# Substitutions in a minibinder against an Arsenophonus PilN domain protein

The target is a PilN domain-containing protein from Arsenophonus, and the sequence used here may be a single domain of it. Its site combines a helical face, a short loop and the edge of a β-strand. The binder is an 89-residue miniprotein that meets this surface with a three-stranded sheet.

Target sequence: MEIAAIEQQLANIKQQRQQLDQLTQQLNTLIQIANHNKRQLYLLKQIPNILPTGSWLEGLSSQGDKLIIEANSHDYHEILSSMRQLTEQKLVTQIQLETIQLTSQNIQKTTLNANWLRSEEQYDKK

Starting binder: MSELEEEIRELAEPYLEDDEEALDEAVEYIFERVERGEPPEPDEPLPPPPRVARFSLIDPETGEEREAAAFYVRDKKTGKWRYIMVQRQ

The binder's first strand pairs with the target, Arg54 making backbone hydrogen bonds to target Glu58 and Leu60. Binder Arg51 lies against target Trp56, binder Ala53 against target Leu57, and binder Phe55 among target Leu41, Leu44 and Leu60. Binder residues 56 to 58 follow the target helix from Gln40 to Ile33, while the other strands cover target Leu44 to Thr53.

All complexes described here are computed models, so every outcome is a prediction rather than a measurement. Each variant is built on, and compared with, the best design so far, called the incumbent.

## Q87L

Q87L, in the binder's third strand, is predicted to stabilize the complex. Neither glutamine nor leucine keeps a consistent contact with the target, so the interface does not explain the gain. Leucine may suit the binder's own sheet better. This variant becomes the incumbent.

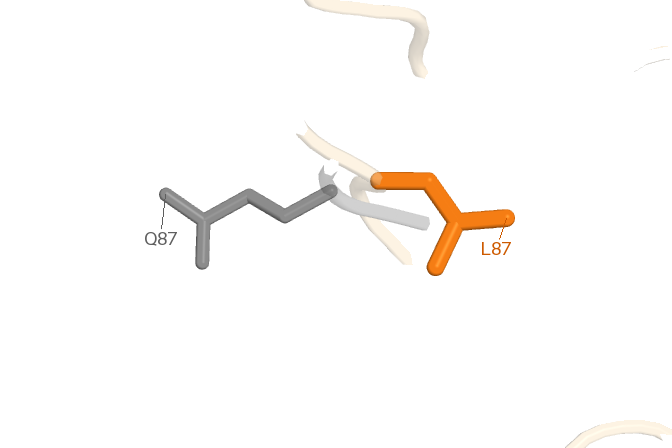
Q87L, with the old side chain gray and the new one orange; target residues, blue in close-ups, are too distant to appear here. In every panel, a dashed line is a polar contact in that particular model; a bond that most other predictions lack is treated as absent in the text.

## L57I and Y72Q

Together, L57I and Y72Q are predicted to destabilize the complex severely, and both are dropped. In the incumbent, first-strand Leu57 rests on target Asn37 and Leu41. Second-strand Tyr72 hydrogen-bonds to the backbone of target Leu44 and lies against target Ile47 and Pro48. The variant cannot be placed reliably on the target. Losing the aromatic ring is a plausible cause, but the substitutions cannot be separated.

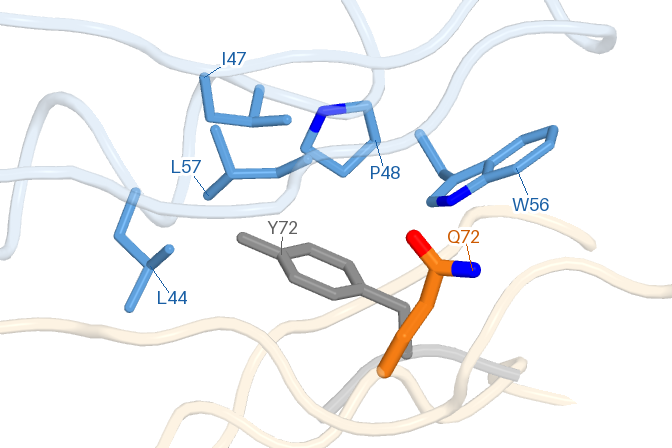
Y72Q with target Leu44, Ile47, Pro48, Trp56 and Leu57.

## K80H

The third-strand substitution K80H is predicted to be harmless. Lysine only grazes Thr53 in the target loop, whereas histidine settles against it. The closer contact brings no evident benefit, and the incumbent keeps Lys80.

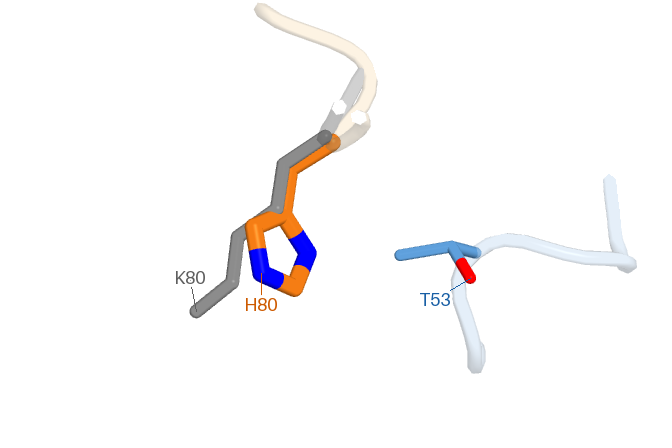
K80H beside target Thr53.

## F55W and S56K

Pairing F55W with S56K in the first strand is predicted to be very harmful. Binder Phe55 normally nestles among target Gln40, Leu41, Leu44 and Leu60, and binder Ser56 makes a backbone hydrogen bond to target Gln40. With both replaced, no dependable binding arrangement emerges. Tryptophan may be too large for this leucine-lined patch, although the lysine could also contribute. Neither is kept.

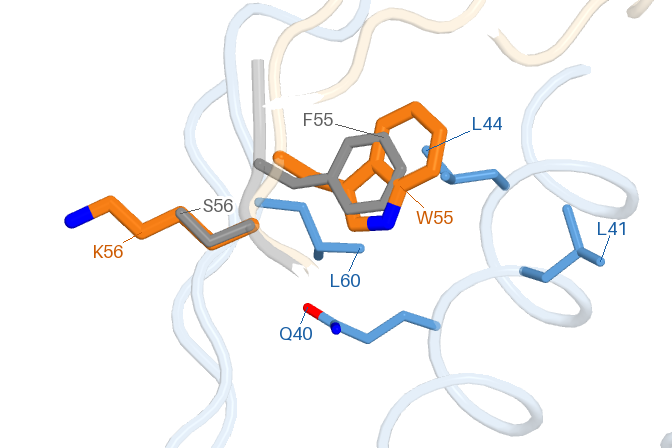
F55W and S56K with target Gln40, Leu41, Leu44 and Leu60.

## A70I and Y72H

A70I and Y72H, both in the second strand, are predicted to destabilize the complex greatly. The original residues converge on target Leu44, alanine through packing and tyrosine through its hydrogen bond. The variant's position on the target is uncertain. Isoleucine might crowd the leucine, or the shorter histidine might fail to reach its backbone. The incumbent stands.

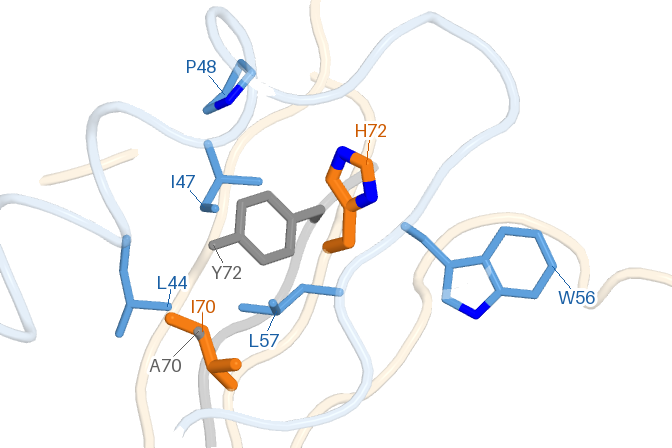
A70I and Y72H with target Leu44, Ile47, Pro48, Trp56 and Leu57.

## A53K

A53K, in the first strand, is predicted to be very harmful and is discarded. Alanine sits against target Leu57. Lysine instead lies along target Trp56 and Glu58, forms a salt bridge with that glutamate, and pairs its backbone with target Leu57.

The binder shifts, however. Its Arg51 and Val52 gain contacts, but its Phe55 leaves target Gln40 and its Trp81 loses a hydrogen bond to target Thr53. An attractive charge pair apparently cannot make up for disturbing the fit that a small side chain allows.

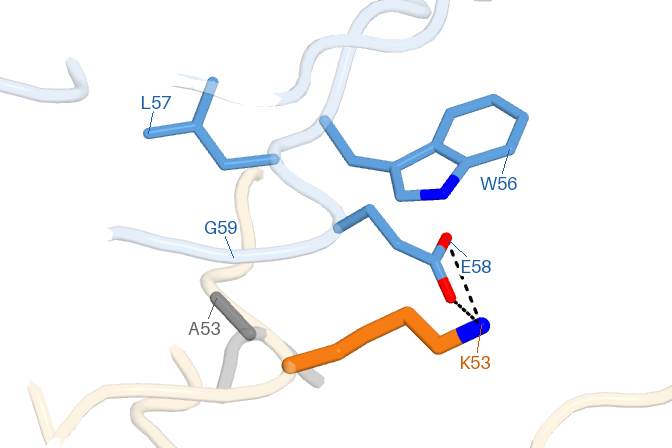
A53K with target Trp56, Leu57, Glu58 and Gly59.

## A53V and R82Y

The variant carrying A53V and R82Y is predicted to destabilize the complex strongly. Valine reaches target Leu44 and Gly59 as well as Leu57, while the third-strand tyrosine gives up arginine's faint contact with target Pro48. The binder again moves, drawing its Phe55 away from target Gln40 and Leu60. This resembles A53K and suggests limited room at position 53, though R82Y may share the blame. Both are dropped.

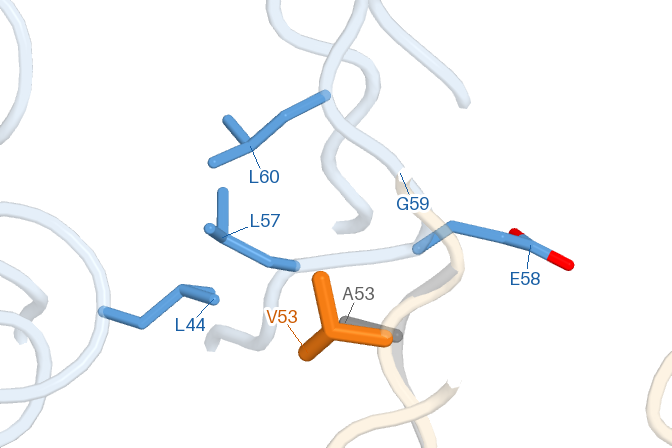
A53V with target Leu44, Leu57, Glu58, Gly59 and Leu60.

## W81A

In the third strand, W81A is predicted to be very harmful. Tryptophan rests on target Thr53 and hydrogen-bonds to the target backbone at Thr53 and Ser55; alanine merely brushes target Pro48. Binder Tyr83 and Met85 find new contacts, but binder Phe55 loses target Gln40 and Leu60, and binder Tyr72 loses its hydrogen bond. The large ring probably helps seat the whole sheet, and the incumbent retains it.

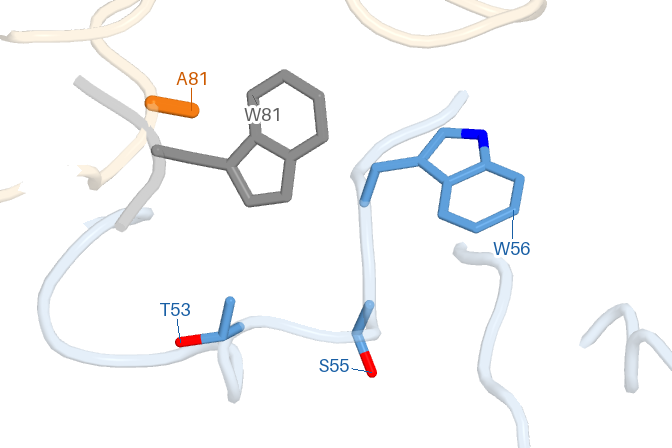
W81A with target Thr53, Ser55 and Trp56.

## L57R

L57R is predicted to destabilize the complex and is not adopted. Where leucine fits against target Asn37 and Leu41, arginine only skims target Asn37 and Gln40. Nearby, binder Phe55 parts from target Gln40 and Leu41. A long, charged side chain seems a poorer match for this stretch of helix than a compact, nonpolar one.

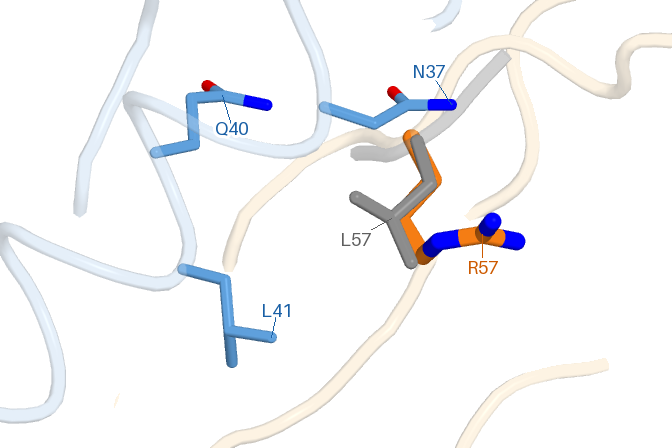
L57R with target Asn37, Gln40 and Leu41.

## Y83L

Y83L, in the third strand, is predicted to be harmless. Tyrosine lies against target Lys45, and leucine contacts both that residue and target Leu44, suggesting that an aliphatic side chain can stand in for the ring. Binder Lys80 replaces binder Tyr72 against target Pro48, and binder Trp81 loses its hydrogen bond to target Thr53. With no net gain, Tyr83 stays.

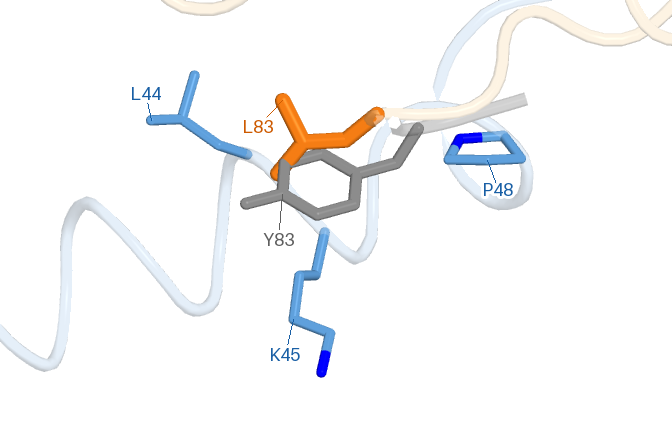
Y83L with target Leu44, Lys45 and Pro48.

## R54W and L57G

Combining R54W and L57G is predicted to be highly harmful, and neither is carried forward. The original residues provide the strand pairing with target Glu58 and Leu60 and the packing against target Asn37 and Leu41. The variant yields no trustworthy docked structure. Glycine removes a side chain and can loosen a strand, while tryptophan trades charge for bulk; either could matter.

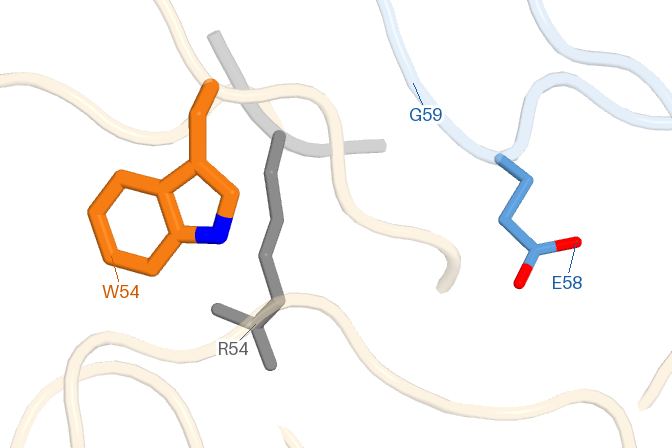
R54W with target Glu58 and Gly59.

## R54M

R54M is predicted to destabilize the complex. Methionine preserves the backbone hydrogen bonds to target Glu58 and Leu60, so the contacts do not account for the loss. Arginine's positive charge may be favorable near target Glu58 even without a persistent salt bridge. The incumbent keeps Arg54.

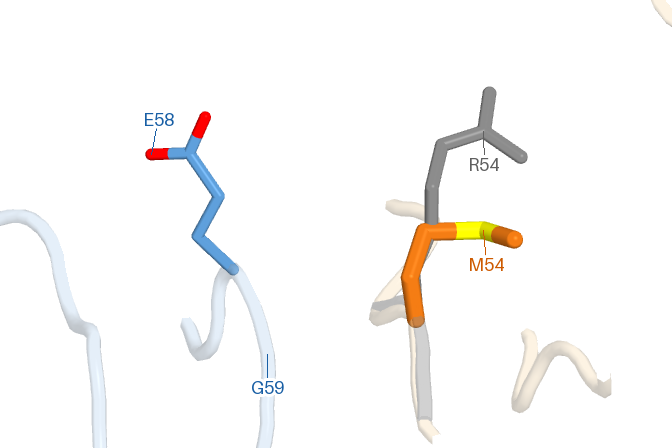
R54M with target Glu58 and Gly59.

## P50I and L87Q

P50I in the first strand, together with the reversion L87Q, is predicted to be helpful, and this variant becomes the incumbent. Neither position holds a lasting target contact before or after. Elsewhere, binder Lys80 gains a hydrogen bond to the backbone of target Pro48, and binder Arg82 settles against that proline. In exchange, binder Leu57 leaves target Leu41, binder Tyr72 leaves target Pro48, and binder Trp81 loses its bond to target Thr53.

The effect appears indirect. Proline restricts the backbone and lacks an amide hydrogen, whereas isoleucine favors strands, so the sheet may now adopt a more suitable shape.

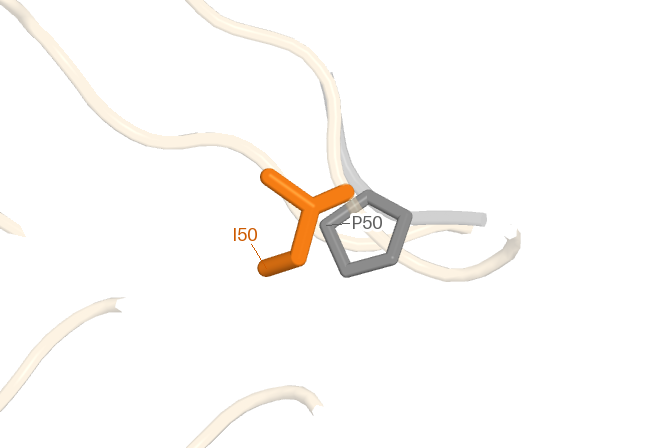
P50I, with no target residue near enough to be drawn.

## R88I

R88I, in the third strand, is predicted to leave stability about unchanged. Arginine's glancing contact with target Leu41 disappears with isoleucine, and binder Lys80 adds packing against target Pro48. The position looks peripheral, and Arg88 remains.

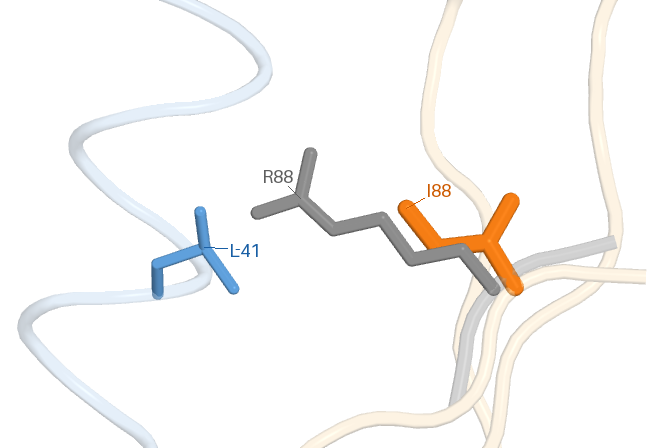
R88I with target Leu41.

## A53D and L57N

A53D with L57N is predicted to destabilize the complex severely. Aspartate still meets target Leu57, but asparagine exchanges leucine's packing against target Asn37 for a marginal contact with target Gln40. The binder shifts, gaining contacts with target Pro48 and Leu41 while its Arg51 leaves target Trp56 and its Arg54 unpairs from target Glu58. Placing a charge against a leucine and removing nonpolar packing could each be costly. Both substitutions are dropped.

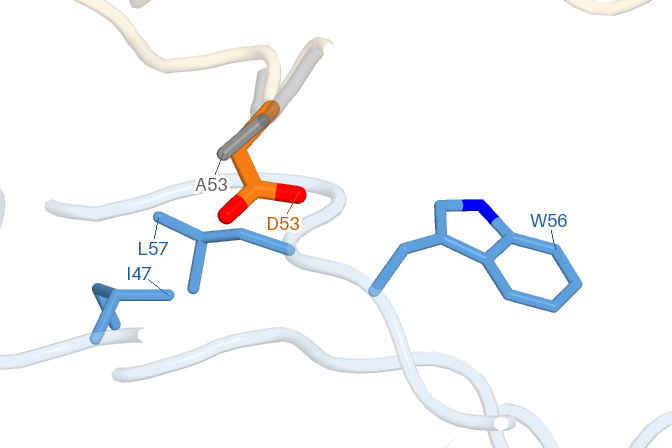
A53D, with the old binder overlaid on the new pose, beside target Ile47, Trp56 and Leu57.

## Y72W and R88K

The pair Y72W and R88K is predicted to be very harmful and is not kept. Tryptophan lies against target Leu44 and Ile47 but lacks tyrosine's hydrogen bond to the target backbone, and lysine does not engage the target. Binder Lys80 and Arg82 also lose their hold on target Pro48. Since position 88 tolerates isoleucine, Y72W is the likelier cause, though it is not tested alone.

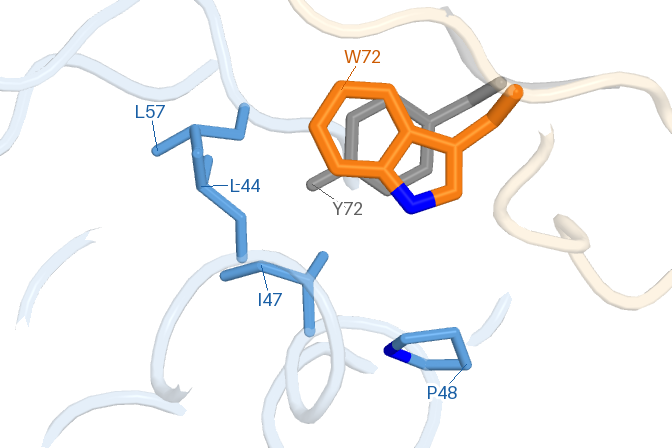
Y72W with target Leu44, Ile47, Pro48 and Leu57.

## K80L

K80L is predicted to be harmless. Lysine's hydrogen bond to the backbone of target Pro48 gives way to nonpolar contact between leucine and target Pro52. As with histidine, the target loop seems to accommodate different chemistry here. The incumbent is unchanged.

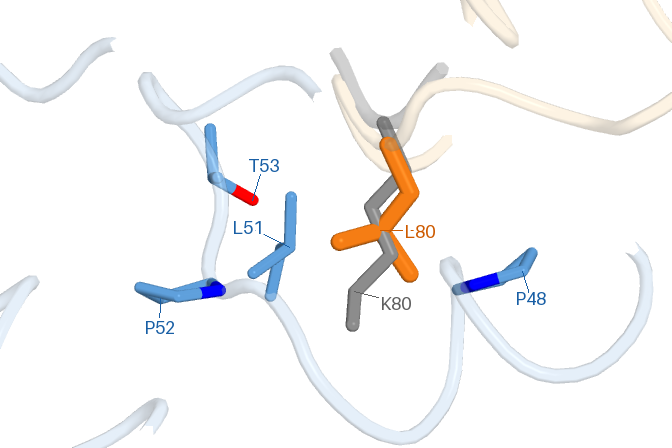
K80L with target Pro48, Leu51, Pro52 and Thr53.

## The resulting design: P50I

The best design overall is the variant made by P50I and L87Q.

Final binder: MSELEEEIRELAEPYLEDDEEALDEAVEYIFERVERGEPPEPDEPLPPPIRVARFSLIDPETGEEREAAAFYVRDKKTGKWRYIMVQRQ

Its complex is predicted to be far more stable than the starting one, and its interface is modelled with confidence. Because position 87 is glutamine again, P50I is the only difference from the start and accounts for that gain, despite making no consistent contact itself.

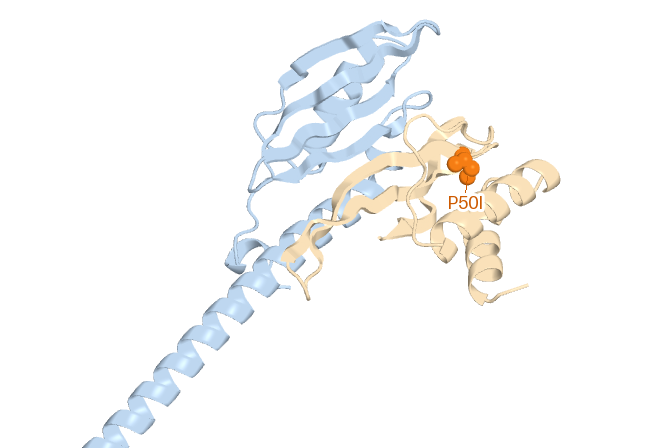
The whole final complex, with the target pale blue, the binder pale orange and the P50I side chain as orange spheres.

## What this target wants from a binder

The predictions favor a sheet that pairs with the target backbone at Glu58 and Leu60 and covers the nonpolar surface around target Leu44. On the binder's first strand, they prefer a small alanine at 53, arginine over methionine at 54, phenylalanine among the target's leucines at 55, and leucine at 57. Binder Arg51 and Ile58 flank these contacts, but alternatives to them are untested.

On the binder's other strands, the models favor Tyr72, whose hydroxyl can reach the target backbone, and a large ring at 81. In the final design Trp81 rests on target Trp56, so its bulk probably matters more than its earlier hydrogen bonds. The evidence for binder Phe55, Ser56, Ala70 and Tyr72 comes only from paired substitutions and is less certain.

The predictions argue against bulk or charge at binder position 53, polar replacements at 57, and truncating Trp81. Binder positions 80, 83 and 88 tolerate the single substitutions tried. Extra contacts are no advantage in the variants that shift the binder. The predicted gains come from keeping the central side chains and adjusting the scaffold beside them, most clearly with a strand-favoring isoleucine at position 50.